# Nanobody changes at the interface with a Chloroflexota ABM domain-containing protein

The target was an ABM domain-containing protein from Chloroflexota.

Target sequence: MIAVIVKFQVKDEVKKQLANVDVARKHIQKVVEGCRNIPGLREKFFIMDPETYAQGAMLIWESREQFEEYMKSEEYQETVLDICEGDPSVEVYVHTANLIDGVLI

Starting nanobody (VHH), numbered sequentially rather than by an antibody scheme: QVQLVESGGGLVQAGGSLRLSCAASGSIRNVIAMGWYRQAPGKQRELVATIYALGRIKYADSVKGRFTISRDNAKNTVYLQMNSLKPEDTAVYYCRHLIFQRDRLHPYWGQGTQVTVSS

The two are predicted to dock like this:
């Protein structure tokens, strides 16, 4: 399994939209729904900088190849590339272990 | 490494046309986007057009209807057809590929080609 860190700045017009709590909530709901059936996606932790509205995620994938196919997908284009100011940061690591509430898994 | 080679720039009169080409060579694995940027003197580099892996295209508003991006995936080549050129289109045009390799997302840039549109 692999771990992936994705981070990106959002366009100014997106930043303005996400400042509205109802719009931001609907956006997250849509992104979560799009992720439910992505092949090989095991875990996704959504993160955001509350000062800049920079977006990101920490992801666990079954395989590198499934993540590579995801980056070419419409989901990645719509949820990252279309709203990104500049380029996203993407980093891939070998996922070695989880510690959840003091339990090694 | 990835190397980008641009061609097709030059001097053209207003209302004229040019076609830019950019061929990519080297170890190319996961191309996320191919595109064109431009930089006029004293200005910041700006997006002109991008084509994504599945074929979605985006244009800057200033070039919509006049410029057409296309690609040949077999040759790893991206094209920009520029029609109805205006003096404000004068800039250095840069080819850019966004490629995922070595566990990182990398932008690669060409050296740039000058486009000069005379009135």
């Amino acid at each position: 399994m692999i771990a992936v860190i994705v981070k990106f700045q959002v366009k100014d017009e997106v930043k303005k939209q996400l400042a509205n709590v109802d719009v931001a909530r609907k956006h997250i709901q849509k992104v979560v729904e799009g992720c439910r059936n992505i092949p090989g996606l095991r875990e996704k932790f959504f993160i955001m900088d509350p000062e800049t509205y920079a977006q990101g995620a920490m992801l666990i994938w079954e395989s590198r190849e499934q993540f590579e196919e995801y980056m070419k997908s419409e989901e990645y284009q719509e949820t990252v590339l279309d709203i990104c100011e500049g380029d996203p940061s993407v980093e891939v690591y070998v996922h070695t272990a989880n510690l959840i509430d003091g339990v090694l898994i | 490494q990835v190397q980008l080679v641009e061609s097709g720039g030059g001097l053209v009169q207003a209302g004229g046309s040019l076609r830019l080409s950019c061929a990519a060579s080297g170890s190319i694995r996961n191309v996320i986007a191919m595109g064109w940027y431009r930089q006029a003197p004293g200005k910041q580099r700006e997006l002109v057009a991008t084509i994504y892996a599945l074929g979605r295209i985006k244009y800057a508003d200033s070039v919509k209807g006049r410029f057409t991006i296309s690609r040949d995936n077999a040759k790893n080549t991206v094209y920009l057809q520029m029609n109805s050129l205006k003096p404000e289109d004068t800039a250095v045009y840069y080819c850019r590929h966004l490629i995922f390799q070595r566990d990182r997302l990398h932008p690669y840039w060409g050296q740039g080609t000058q486009v000069t549109v005379s009135s």

All structures were computed rather than measured, so every effect on binding described here is a prediction.

## CDR3 along the target's strand and loop

The first trial made the change D103->G in CDR3 of the starting design, the initial reference. Binder D103 formed a salt bridge with target R64, lay against target V92 and shared a backbone hydrogen bond with it. The result was a predicted loss, and the nanobody could no longer be placed reliably on the target. Glycine cannot pair with R64, and its flexibility may also have loosened the backbone next to V92.

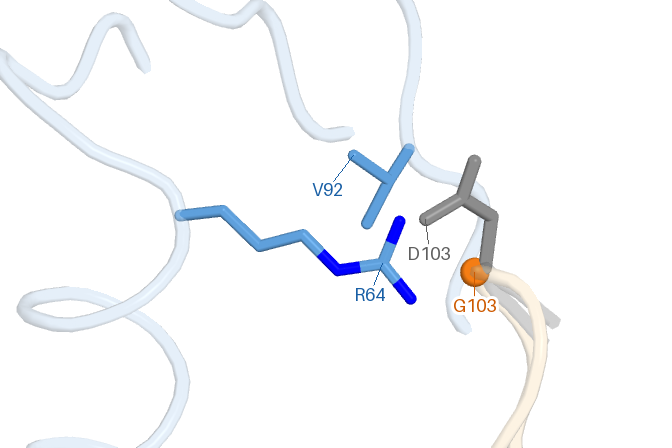
Binder D103->G near target R64 and V92, with the old side chain in gray, the new one in orange and target residues in blue. Each close-up shows one of several predicted models, with close polar atoms joined by dashes; the description keeps to bonds found in a majority of the models.

Trial 2 tested L105->Q, also in CDR3, where the leucine rested on target P88 and V90. A large predicted loss followed, again without a dependable binding pose. Proline and valine offer a nonpolar surface, which probably suited leucine much better than a polar amide that needs hydrogen-bond partners.

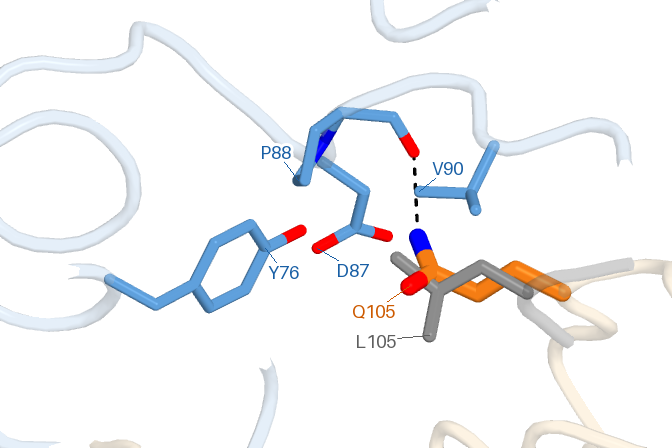
Binder L105->Q, shown with target Y76, D87, P88 and V90.

In trial 3, L98->A shortened a CDR3 residue that only grazed target L81 and D87. This gave a predicted loss and left the placement of the nanobody uncertain. Such light contacts hardly explained the result, although the leucine may have helped to hold CDR3 in shape.

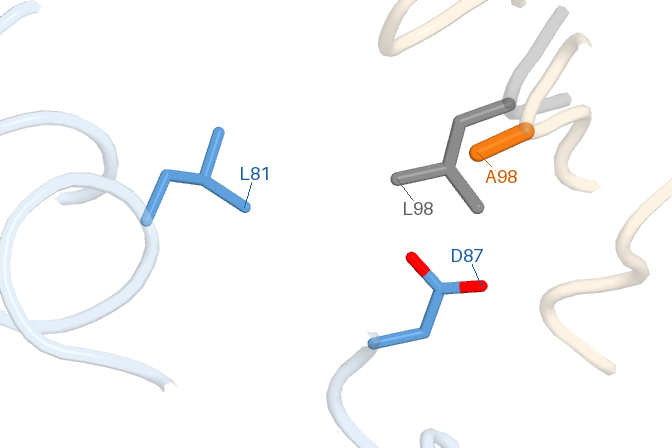
Binder L98->A beside target L81 and D87.

## CDR1, CDR2 and the target's helices

Trial 4 introduced R29->S in CDR1, replacing an arginine that formed a salt bridge with target E68. It produced a predicted gain and became the reference. S29 had no lasting contact with the target, and binder N30 stopped packing against target K72. However, binder I32 now reached target L81, while binder L54 packed against target E74 and binder R56 formed a salt bridge with it. Exposed salt bridges often contribute little because water competes for both charges, and giving up this one may have let the loops settle more favorably on the helices.

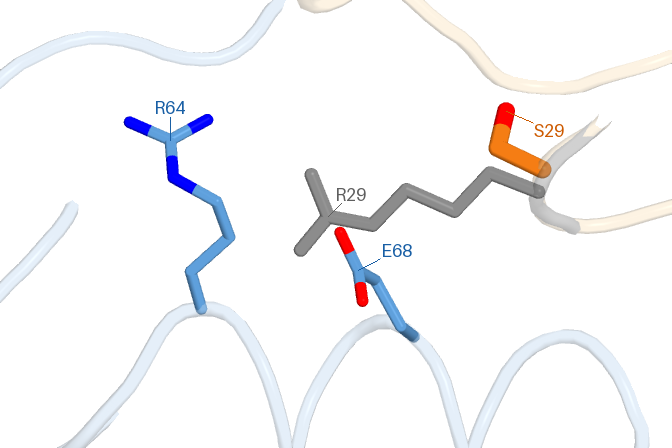
Binder R29->S, shown with target R64 and E68.

Trial 5, Y52->F, removed the hydroxyl from a CDR2 tyrosine that lay against target Q77 and L81. The outcome was a predicted loss. F52 kept both partners, but the I32 contact with target L81 disappeared, as did those of L54 and R56 with target E74. The cost therefore seemed to come from a small shift in the surrounding interface.

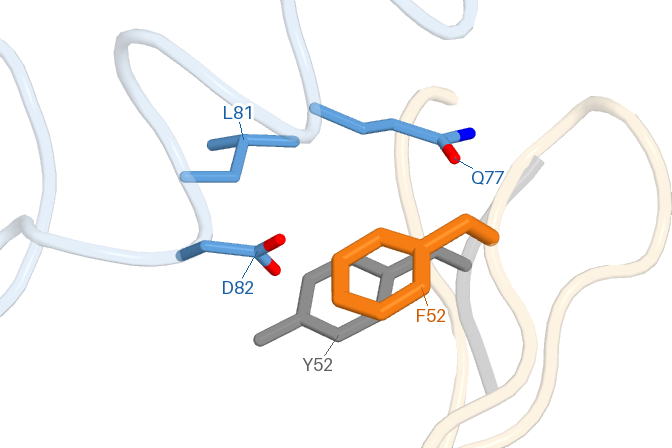
Binder Y52->F among target Q77, L81 and D82.

Trial 6 exchanged the same ring, with its contacts to Q77 and L81, for a small amide through Y52->N. This too was a predicted loss. N52 hydrogen-bonded to target Q77 but no longer covered L81. Binder I32 also left L81 and binder L98 came away from target D87, although binder N30 and P107 gained packing on target K72 and D87, respectively. The hydrogen bond was probably poor compensation for uncovering a hydrophobic residue.

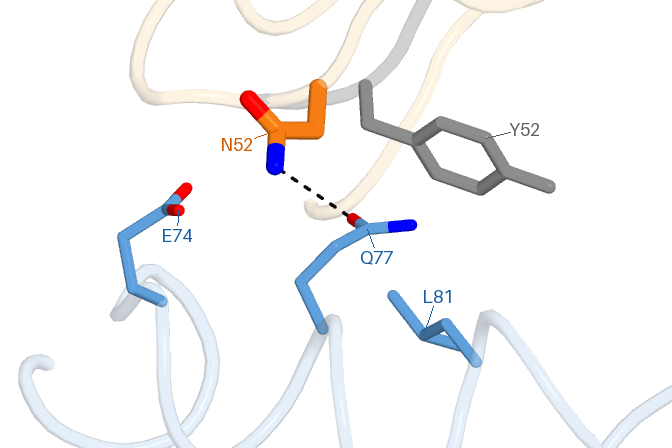
Binder Y52->N, shown with target E74, Q77 and L81.

## Target R64 and the stretch from K72 to L81

Trial 7 applied D103->W to the CDR3 aspartate that paired with target R64 and adjoined V92. A predicted loss resulted. W103 packed against both residues and preserved the backbone hydrogen bond, but the salt bridge was gone. Binder N30 regained its packing on target K72, whereas I32 lost target L81, and L54 and R56 lost target E74. As with glycine, the missing negative charge was a plausible cause, here perhaps compounded by bulk.

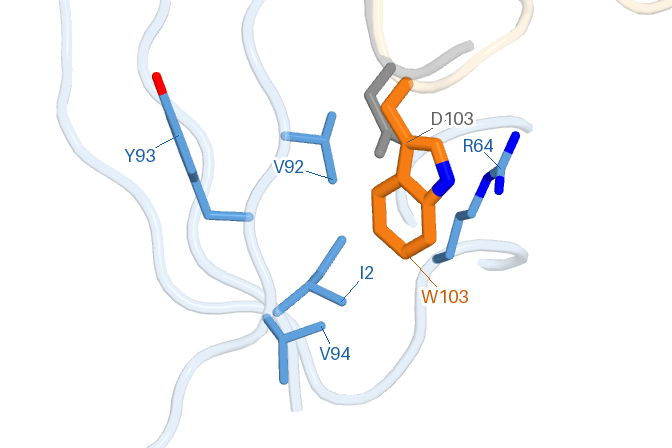
Binder D103->W, shown with target I2, R64, V92, Y93 and V94.

In trial 8, Y52->H put a smaller, more polar ring in place of the tyrosine lying on target Q77 and L81. The predicted loss was large, and no reliable pose emerged. Histidine may have been a poor partner for nonpolar L81, though that alone did not explain why it fared worse than asparagine.

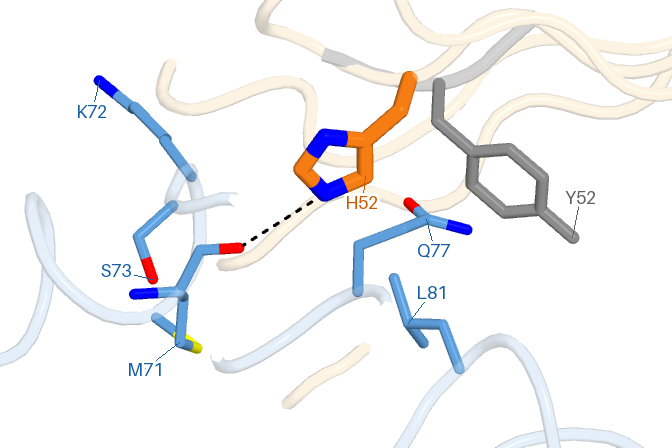
Binder Y52->H, shown with target M71, K72, S73, Q77 and L81.

Trial 9 made the change L54->A in CDR2, where the leucine touched target K72, S73 and E74. The design showed a predicted gain and replaced the reference, so S29 and A54 were both carried forward. A54 stayed against S73 and E74 but no longer reached K72. The salt bridge from binder R56 to target E74 and the packing of binder L98 on target D87 also lapsed. The contacts did not account for the gain, but this polar, charged patch may have accommodated a methyl group more easily than a large hydrophobic side chain.

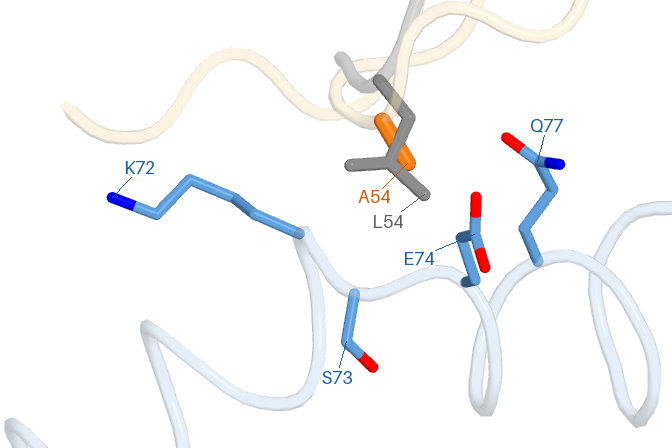
Binder L54->A next to target K72, S73, E74 and Q77.

## CDR3 around target D87 and V92

Trial 10, L98->R, placed a positive charge where the CDR3 leucine only brushed target D87. It brought a large predicted loss. R98 nevertheless formed a salt bridge with D87 and a hydrogen bond to the backbone of target G86. Binder R104 also gained a salt bridge with target E91, and binder P107 packed on D87. These added contacts left the result unexplained. Together with the alanine trial, it suggested that leucine had a structural role that a direct bond to the target could not replace.

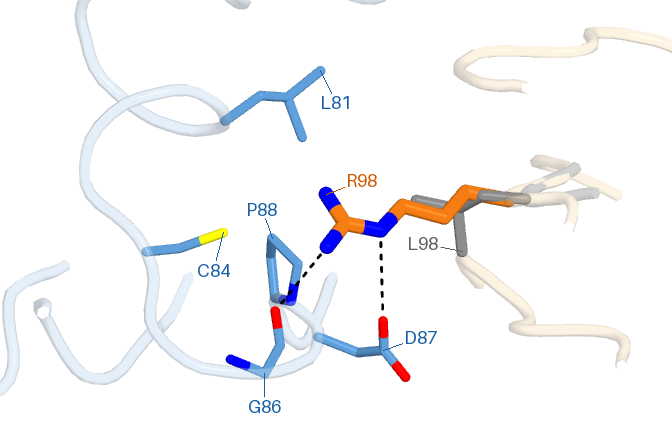
Binder L98->R, shown with target L81, C84, G86, D87 and P88.

Trial 11 tested P107->L at a CDR3 proline in marginal contact with target D87. Here the predicted loss was also large. L107 packed more fully against D87, but a hydrophobic side chain offers little to a carboxylate. Proline also restricts the backbone, so its removal may have relaxed a useful loop conformation.

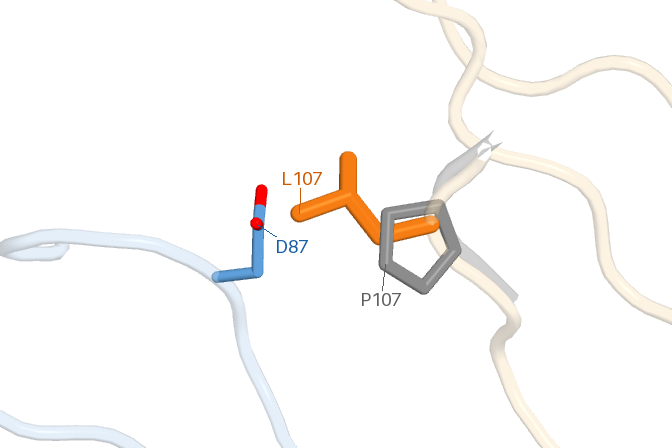
Binder P107->L beside target D87.

With D103->Y, trial 12 again replaced the aspartate that bridged to target R64 and bonded to the backbone of V92. The change led to a predicted loss. Y103 retained the backbone bond and packed on both residues, while binder R56 gained a backbone hydrogen bond to target Q77 and binder K58 bonded to the backbone of target D82. Glycine, tryptophan and tyrosine had all fallen short of aspartate, which pointed to the charge pairing with R64 as the useful feature.

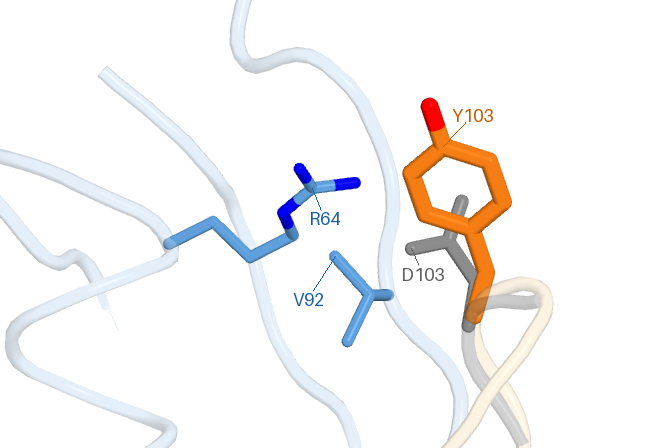
Binder D103->Y near target R64 and V92.

## The target surface from Q77 to D87

Trial 13 introduced R56->T in CDR2, where the arginine lay against target Q77 and D82 and formed a salt bridge with the latter. The prediction was essentially unchanged, and the reference kept R56. T56 gave up D82 but packed against Q77 and hydrogen-bonded to it. Either these interactions were of similar value, or neither contributed much.

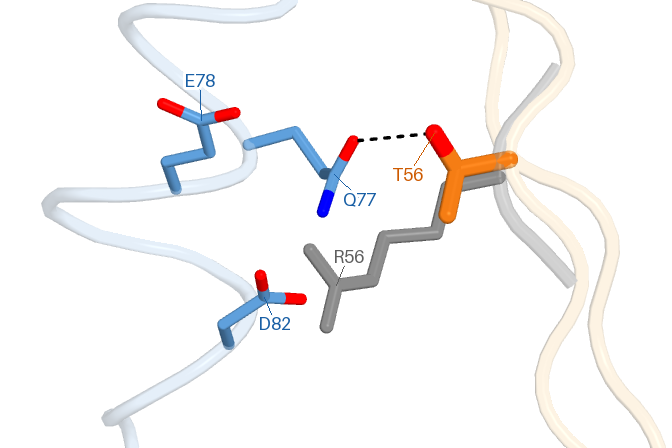
Binder R56->T, shown with target Q77, E78 and D82.

In trial 14, L98->T replaced the CDR3 leucine at the fringe of target D87 with a short, polar, β-branched residue. A large predicted loss ensued. T98 touched D87 just as lightly, and binder R56 lost its packing on target Q77, a difference that seemed too small to explain the outcome. As with alanine and arginine, the likelier cause was a loss of hydrophobic support for the loop.

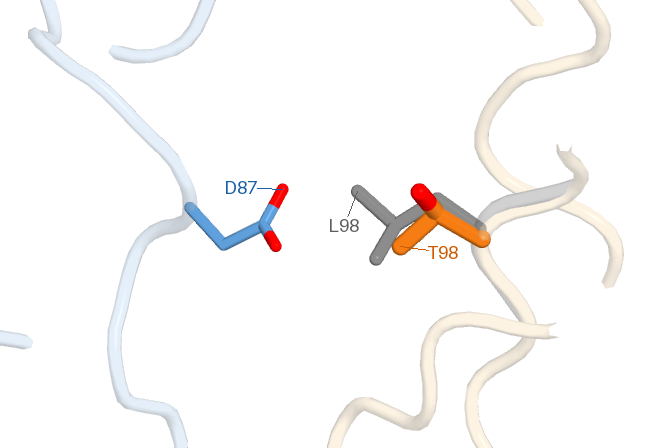
Binder L98->T beside target D87.

Trial 15 substituted an aliphatic side chain, through Y52->L, for the CDR2 ring on target Q77 and L81. This yielded a predicted gain, and the design became the reference. L52 kept both contacts. In addition, binder A54 packed on Q77, binder R56 made a backbone hydrogen bond to it, and binder L98 returned to target D87. A compact, branched hydrophobic residue may have covered L81 while letting CDR2 sit closer to the helix than a ring allowed.

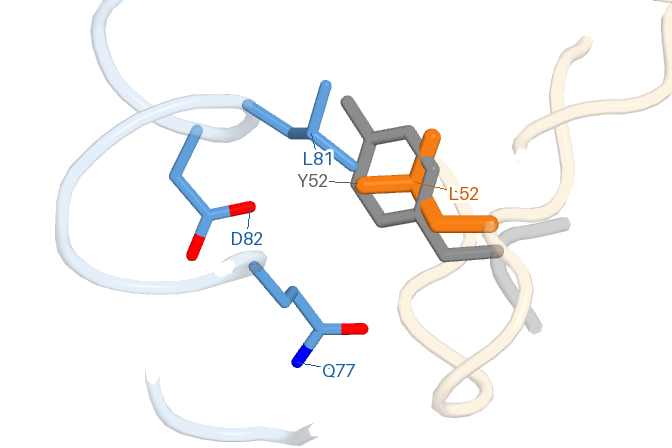
Binder Y52->L among target Q77, L81 and D82.

Trial 16 made the change L52->T at the leucine now resting on target Q77 and L81. Relative to that reference, it was a predicted loss. T52 hydrogen-bonded to Q77 and still touched L81, but binder L98 lost its packing on target D87. As with asparagine, a polar bond to Q77 apparently did not make up for a smaller nonpolar surface.

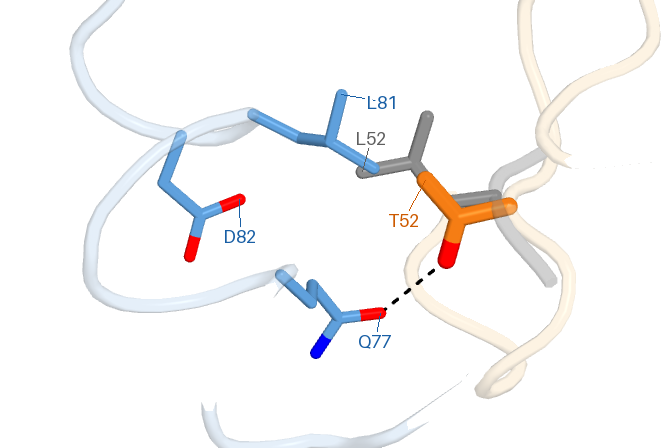
Binder L52->T among target Q77, L81 and D82.

Trial 17, L52->M, put an unbranched hydrophobic chain in place of the leucine against target Q77 and L81. It resulted in a predicted loss. M52 had the same partners, so the contacts offered no explanation. Methionine's greater flexibility, or a less snug shape, may have been responsible.

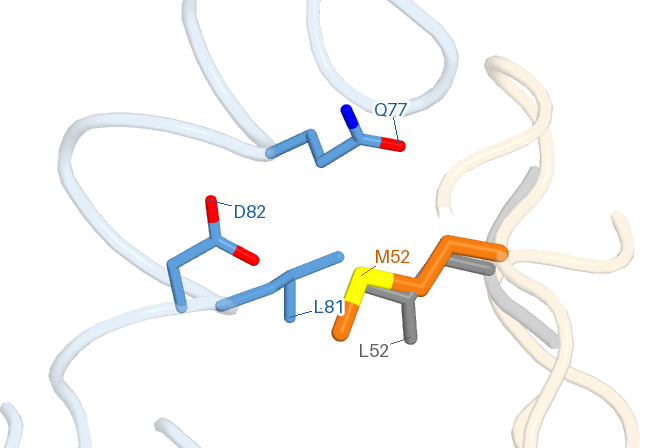
Binder L52->M among target Q77, L81 and D82.

## What the predictions favored on this target

The best design overall came from trial 15 and combined R29->S, L54->A and Y52->L, for a large predicted gain over the start and a confidently modelled interface.

Final nanobody sequence: QVQLVESGGGLVQAGGSLRLSCAASGSISNVIAMGWYRQAPGKQRELVATILAAGRIKYADSVKGRFTISRDNAKNTVYLQMNSLKPEDTAVYYCRHLIFQRDRLHPYWGQGTQVTVSS

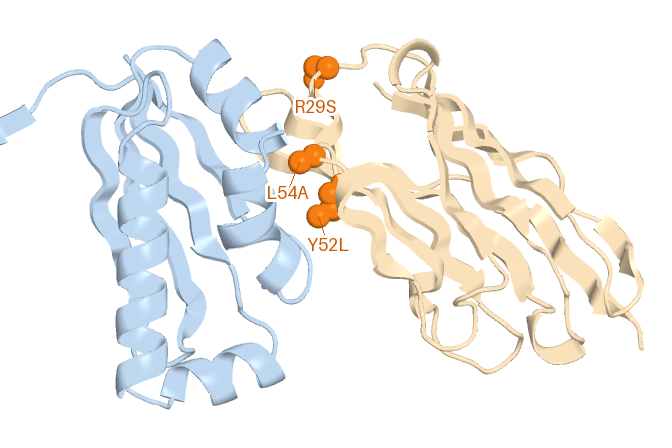
The whole final complex, with the target in pale blue, the binder in pale orange and the side chains that differ from the start as orange spheres.

In CDR3, the predictions favored an acidic residue at binder position 103, opposite target R64, and a hydrophobic leucine at 105, over target P88 and V90. They also favored keeping L98 and P107, whose importance exceeded their modest contacts. Binder F100 lay against target F67, E68, M71, V90 and V92, binder I32 against M71 and L81, and binder R96 paired with D87. These appeared to carry part of the interface, but were never varied.

Along the target's helices, the predictions favored smaller side chains: serine at binder position 29, alanine at 54 and leucine at 52, where aromatic, polar and unbranched alternatives were all less suitable. Position 56 accepted either arginine or threonine. The changes to avoid were removing the charge at 103, making 105 polar, and replacing L98 or P107 merely to reach target D87, since added contacts did not reliably bring a predicted gain.